# Nanobody swaps against a Bacteroidota cofactor biosynthesis protein

The starting design was a nanobody modelled against a dinitrogenase iron-molybdenum cofactor biosynthesis domain-containing protein from Bacteroidota, possibly just one domain of it.

Target: MKKRVAIPVTNEQLSEFFGECNHYEIFGIDGKIVDRERMSLPAGTTTSELPGWLEEMGITDVITFRVNPKIIHLFASKKVNLFVGVPVNSPEVLIEEYLQGKLESDEKIIREITYSTKKIDV

Starting design: QVQLVESGGGLVQAGGSLRLSCAASGSNLRRGWMGWYRQAPGKQRELVAAILGSDLITYADSVKGRFTLSRDNAKNTVYLQMNSLKPEDTAVYYCNVRAHGSYWGQGTQVTVSS

Backbone model:
């Protein structure tokens, strides 16, 4: 089963926020890493346009730490799997965890994102 | 690895209600995506509602306020309560689970007559 895994990178590590990265590291996976490429963000593209762009580029999985709930909604609408709350680390460490089936979204970060956006002014 | 059993579709009059269920077999479903998508004839499959982890639920704008997604972690089951149904809700509804892989149910027909 072929996969194309995108990791947003800043300073050689997973970017803390999805839409604020220097570039994407893209790993082609066919049971193992078969390709690696670097892809720059498209000029003039808003963060809301990125899920659609990644899908058009054939990306099957995206690894993130923090990501806006509206962007999460857009990924849910696409054929792209999204990992949320993955601890910041180098792309090499993260892709190895992905290959081993150990990569998981984090419930604490998911809750943090959920409750931040549901805050009620009192 | 993940098997899905969907139920609850059928024919209903406009303004009526239906409840869909999707029981999934497997561990670690609490940290993955579970949700419902629908496909009307001649249209692309579209998101209806999905949950990530235990708490983060997102809805298509067209169903907000009318549909409610809930999850029973003990049964690895998600439920879609569909209220105030409209003819434009007519579609095949598919359960989807995304973890290390993407798994789809076979679909259940929902038909809303005017």
């Amino acid at each position: 089963m072929k996969k194309r895994v995108a990791i947003p990178v800043t300073n050689e590590q997973l970017s803390e926020f999805f839409g604020e990265c220097n570039h994407y590291e893209i790993f082609g996976i066919d049971g193992k890493i078969v390709d690696r490429e670097r892809m720059s963000l498209p000029a003039g593209t808003t963060t809301s346009e990125l899920p659609g762009w990644l899908e058009e580029m054939g990306i099957t999985d995206v690894i993130t730490f923090r990501v806006n709930p509206k962007i999460i909604h857009l990924f849910a609408s696409k054929k792209v799997n999204l990992f949320v709350g993955v601890p910041v680390n180098s792309p090499e460490v993260l892709i190895e965890e992905y290959l081993q089936g150990k990569l998981e979204s984090d419930e604490k970060i998911i809750r943090e994102i959920t409750y931040s956006t549901k805050k009620i002014d009192v | 690895q993940v098997q899905l059993v969907e139920s609850g579709g059928g024919l209903v009059q406009a303004g009526g209600s239906l409840r869909l269920s999707c029981a999934a077999s497997g561990s670690n479903l609490r940290r993955g995506w579970m949700g419902w998508y629908r496909q009307a004839p001649g249209k692309q499959r579209e998101l209806v509602a999905a949950i990530l982890g235990s708490d983060l639920i997102t809805y298509a704008d067209s169903v907000k306020g009318r549909f409610t997604l809930s999850r029973d972690n003990a049964k690895n089951t998600v439920y879609l309560q569909m209220n105030s149904l409209k003819p434009e809700d007519t579609a095949v509804y598919y359960c989807n689970v995304r973890a290390h892989g993407s798994y789809w149910g076979q679909g259940t027909q929902v038909t809303v007559s005017s």

Residues are numbered sequentially along each chain, without an antibody numbering scheme. The binder's CDR2 lay against target helices carrying I72, H73 and E107 to T114. Its CDR1 touched target A76, L82 and E104, its framework met A76 and S77, and its CDR3 reached F83 and the loop around L103. All structures and outcomes here were computed, and none was tested experimentally.

## 1. Positions 54 and 55

Swapping S to N at position 54 and D to Q at position 55 was predicted to impair binding severely. The binder's N54 kept a backbone hydrogen bond to target E107 but lost serine's side-chain bond, while Q55 gave up the salt bridge to target R111 and contact with T114. Either loss could have mattered.

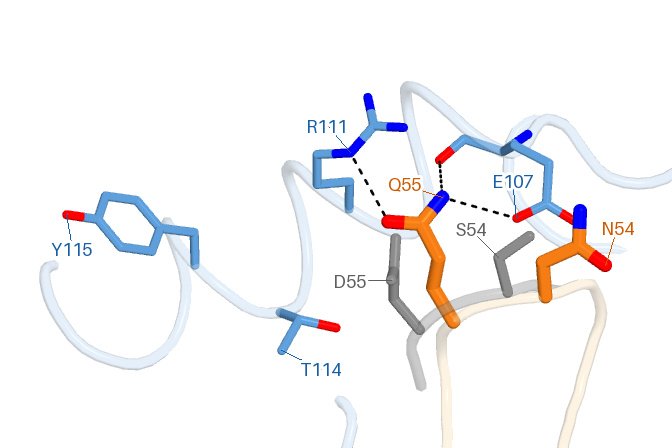
Binder swaps S54N and D55Q beside target E107, R111, T114 and Y115, with old side chains gray, new ones orange and target residues blue. In every panel, a dashed line is a polar contact in that particular model; a bond that most other predictions lack is treated as absent in the text.

## 2. Positions 52 and 100

With L to F at position 52 and H to I at position 100, the design ranked lower. The binder's F52 added target I72 and L82 to leucine's partners, V84 and I110. In CDR3, however, I100 lost histidine's contacts with target F83, G101 and L103, which may have outweighed any gain.

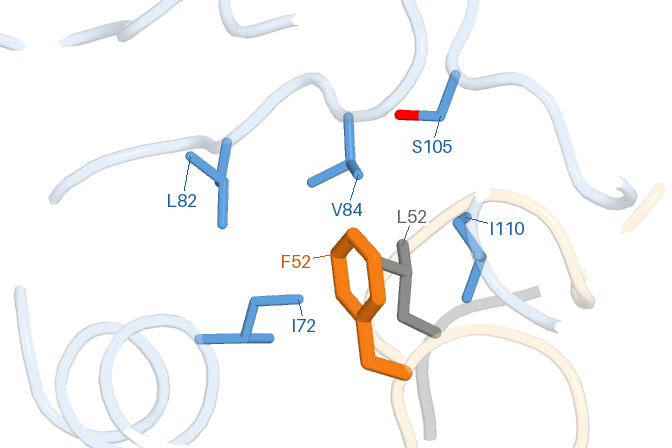
Binder swap L52F among target I72, L82, V84 and I110.

## 3. Position 54

S to P at position 54 came out far behind in the prediction. Proline rested against target E107 and R111, but has neither a backbone NH nor a hydroxyl. Both of serine's hydrogen bonds to E107 disappeared, a likely cause of the drop.

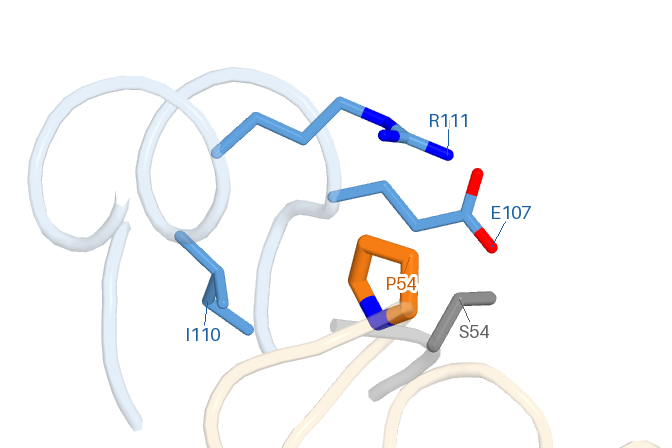
Binder swap S54P near target E107, I110 and R111.

## 4. Positions 56 and 58

L to H at position 56 and T to E at position 58 left the ranking about level, so the starting design stayed. The binder's H56 kept target I110 but exchanged I72 and I113 for T114. Its E58 preserved the hydrogen bond to target H73 and reached A76, so the pair largely rearranged contacts.

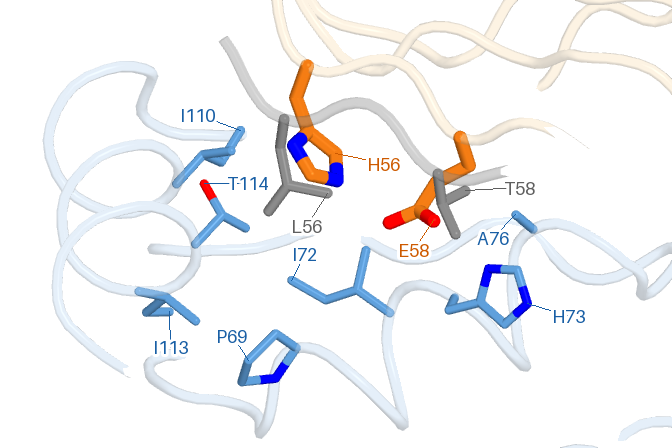
Binder swaps L56H and T58E with target I72, H73, A76, I110, I113 and T114.

## 5. Position 52

The design with L to M at position 52 ranked far lower. Methionine touched target V84 and I110 just as leucine had, so its own contacts did not explain the result. Nearby, binder W33 lost its hydrogen bond to the target L82 backbone, suggesting that the flexible, unbranched chain supported its neighbours less well.

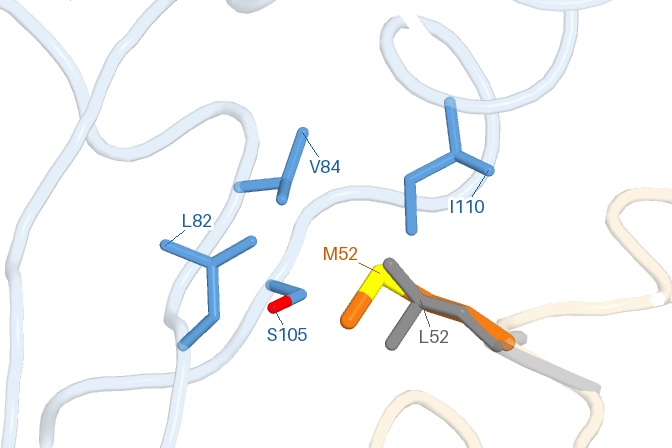
Binder swap L52M beside target L82, V84 and I110.

## 6. Positions 54 and 56

Changing S to Y at position 54 and L to Q at position 56 was predicted to impair binding greatly. The binder could no longer be placed reliably, leaving its new contacts unknown. The swaps had removed a small hydrogen-bonding partner for target E107 and a nonpolar partner for I72, I110 and I113.

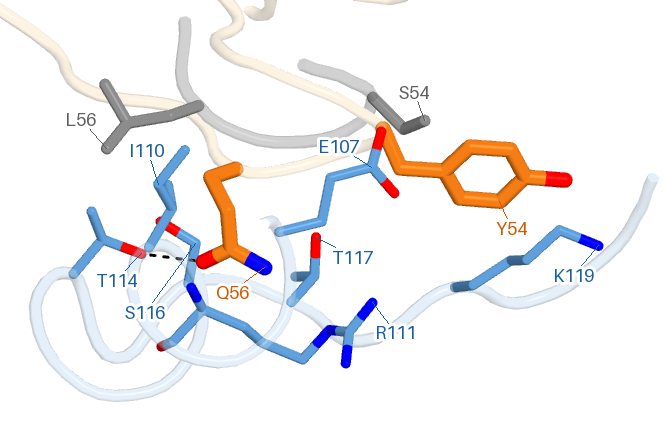
Binder swaps S54Y and L56Q with target E107, I110, R111 and T114.

## 7. Position 55

D to V at position 55 was predicted to improve binding and was carried forward. Aspartate had formed a salt bridge with target R111, but also sat close to the like-charged E107. Valine lay against R111, T114 and Y115. Removing the repulsion and adding nonpolar contact apparently repaid the lost bridge.

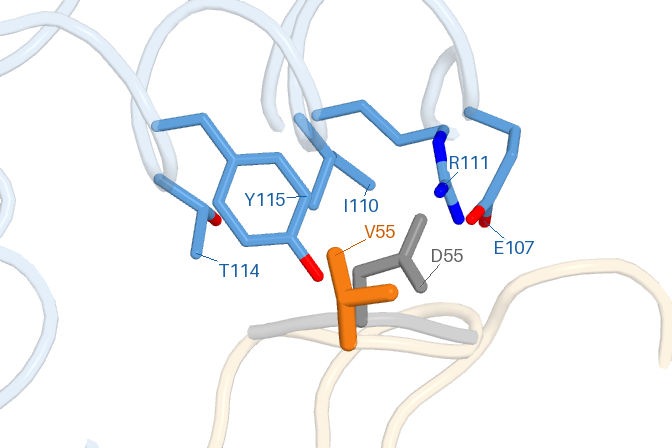
Binder swap D55V among target E107, R111, T114 and Y115.

## 8. Position 59

Y to G at position 59 fell far behind the best design so far in the prediction, with no dependable placement of the binder. The tyrosine had made no consistent contact with the target. It may have supported the nanobody's fold beside CDR2, which a flexible glycine would do poorly.

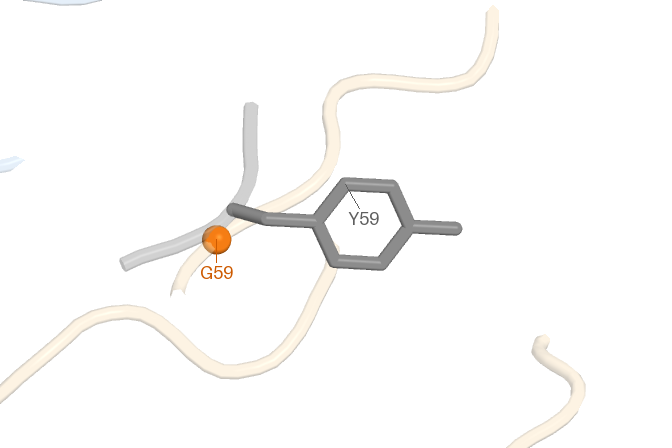
Binder swap Y59G, with no target residue close enough to be drawn.

## 9. Positions 56 and 100

Together, L to Y at position 56 and H to Y at position 100 ranked higher, and both were kept. The binder's Y56 left target I110 to lie against P69 and I72, hydrogen bonding to the backbone of P69 and H73. Its Y100 retained histidine's contacts with target F83, Y98, G101 and L103 and added a backbone hydrogen bond to K3. Either tyrosine could have supplied the gain.

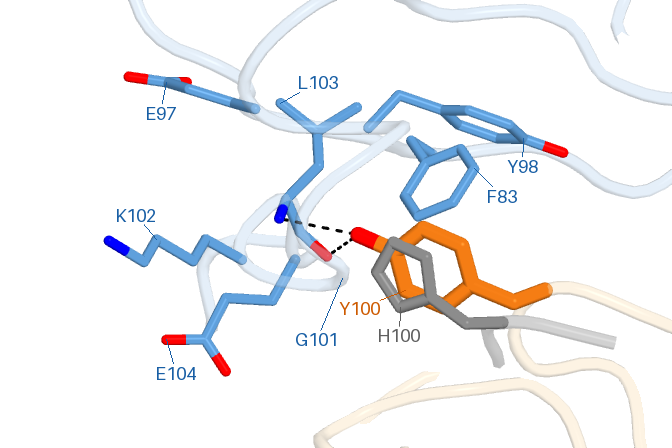
Binder swap H100Y against target F83, Y98, G101 and L103.

## 10. Positions 55 and 56

V to E at position 55 with Y to L at position 56 came out behind in the prediction. The binder's E55 restored a salt bridge to target R111 but lost valine's contacts with I110 and Y115. Its L56 returned to target I72, I110 and I113 without tyrosine's hydrogen bonds. The bridge apparently did not offset these losses.

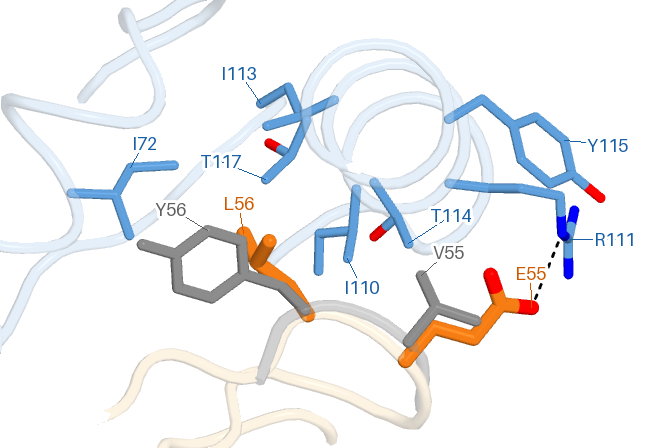
Binder swaps V55E and Y56L near target I72, I110, R111, I113, T114 and Y115.

## 11. Positions 31 and 100

The ranking hardly moved with R to L at position 31 and Y to K at position 100, and neither was kept. The binder's L31 replaced a salt bridge to target E104 with simple contact against E104 and E107, while K100 touched only target G101. The contacts did not explain why so much loss was tolerated.

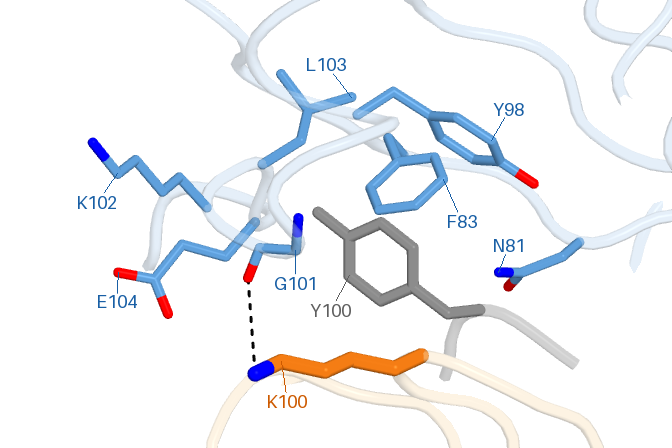
Binder swap Y100K near target F83, Y98, G101 and L103.

## 12. Positions 50 and 100

A to F at position 50 plus Y to I at position 100 was predicted to impair binding. The binder's F50 pressed against target A76, which alanine had only grazed. Its I100 kept target F83 but lost Y98, G101, L103 and the hydrogen bonds. Isoleucine may have fitted the loop poorly, though the added bulk at 50 could also have hurt.

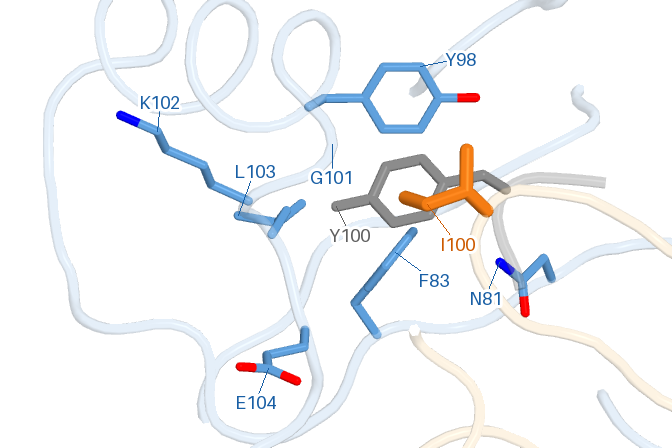
Binder swap Y100I near target F83, Y98, G101 and L103.

## 13. Positions 31 and 56

R to N at position 31 and Y to L at position 56 ranked about even with the best design so far, which was retained. The binder's N31 traded the salt bridge with target E104 for a hydrogen bond to the S105 backbone. Its L56 touched target I72 and I110 but lost tyrosine's hydrogen bonds. Both swaps may have been neutral, or they may have cancelled.

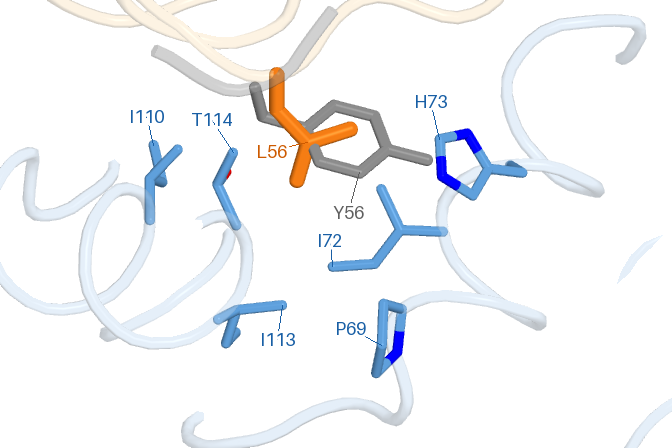
Binder swap Y56L among target P69, I72, H73 and I110.

## 14. Positions 31 and 33

Pairing R to N at position 31 with W to G at position 33 came out ahead in the prediction, and both were carried forward. The binder's N31 again bonded to the target S105 backbone, while G33 gave up tryptophan's contacts with target I72, A76 and L82.

In CDR3, binder Y100 lost its bond to target K3 but gained one to the target G101 backbone, and the binder's own G101 bonded to target D61. Removing the large ring may have let the loops settle, though neither swap was tested alone.

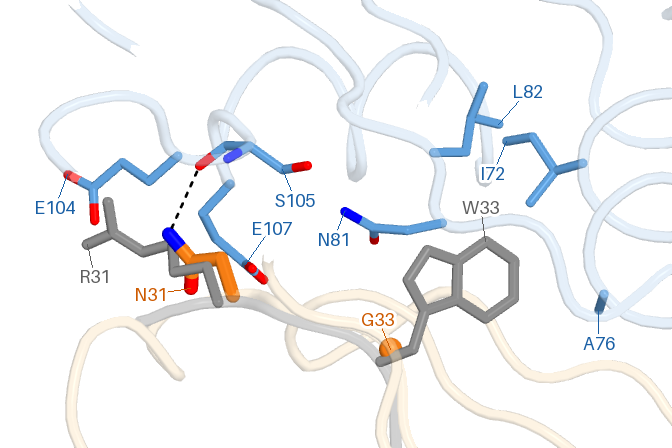
Binder swaps R31N and W33G with target I72, A76, L82, E104 and S105.

## 15. Positions 56 and 100

With Y to T at position 56 and Y to N at position 100, the design ranked far lower. The binder shifted, leaving its T56 just brushing target T114 and Y115, and its N100 grazing target M1, K3 and Y98. The shorter side chains probably could not replace both rings and their hydrogen bonds to the target backbone at once.

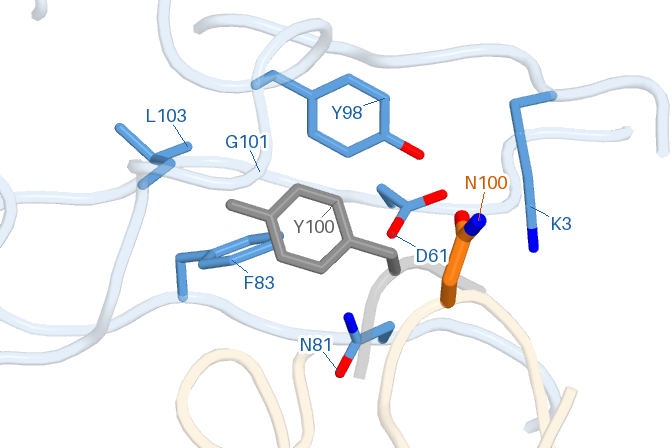
Binder swap Y100N near target K3, F83, Y98, G101 and L103.

## 16. Position 55

V to H at position 55 was predicted to impair binding sharply. Histidine hydrogen bonded to target E107 and T114 but lost I110 and Y115, and binder Y56 lost its bond to the target H73 backbone. The larger polar ring seemed to fit this helix face less well than valine.

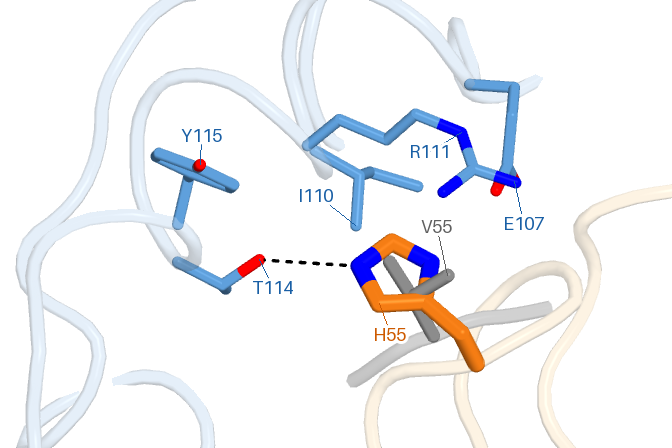
Binder swap V55H among target E107, I110, R111, T114 and Y115.

## The final design and what the target favors

The best design came from step 14 and carried N31, G33, V55, Y56 and Y100. It ranked far higher than the start, with a confidently predicted interface.

Final design: QVQLVESGGGLVQAGGSLRLSCAASGSNLRNGGMGWYRQAPGKQRELVAAILGSVYITYADSVKGRFTLSRDNAKNTVYLQMNSLKPEDTAVYYCNVRAYGSYWGQGTQVTVSS

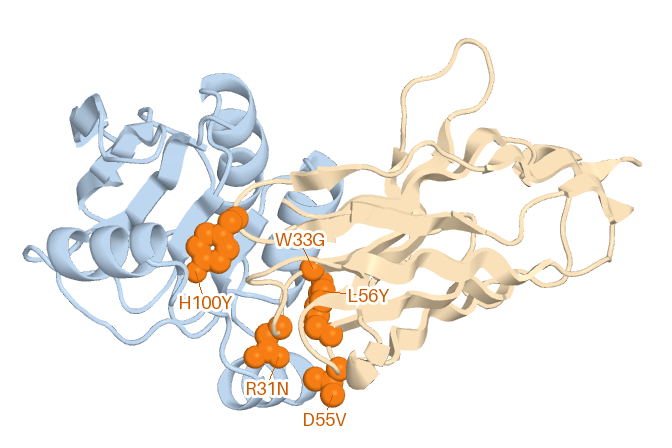
The final complex, with the target pale blue, the binder pale orange and side chains changed from the start as orange spheres.

In CDR2, the predictions favored leucine at binder position 52 against target V84 and I110, serine at 54 to hydrogen bond with E107, and a compact nonpolar valine at 55 along I110 to Y115. Tyrosine suited 56, by target P69 and I72, and 100, by F83 and the L103 loop, combining a broad ring with hydrogen bonds to the target backbone. Leucine at 56 and lysine at 100 were nevertheless each tolerated alongside a swap at 31. In CDR1, N31 and G33 were favored as a pair.

The predictions argued against methionine at 52, proline at 54, aspartate or histidine at 55, glycine at 59, and shrinking 56 and 100 together. Overall, they favored close fit and well-placed hydrogen bonds over keeping every salt bridge.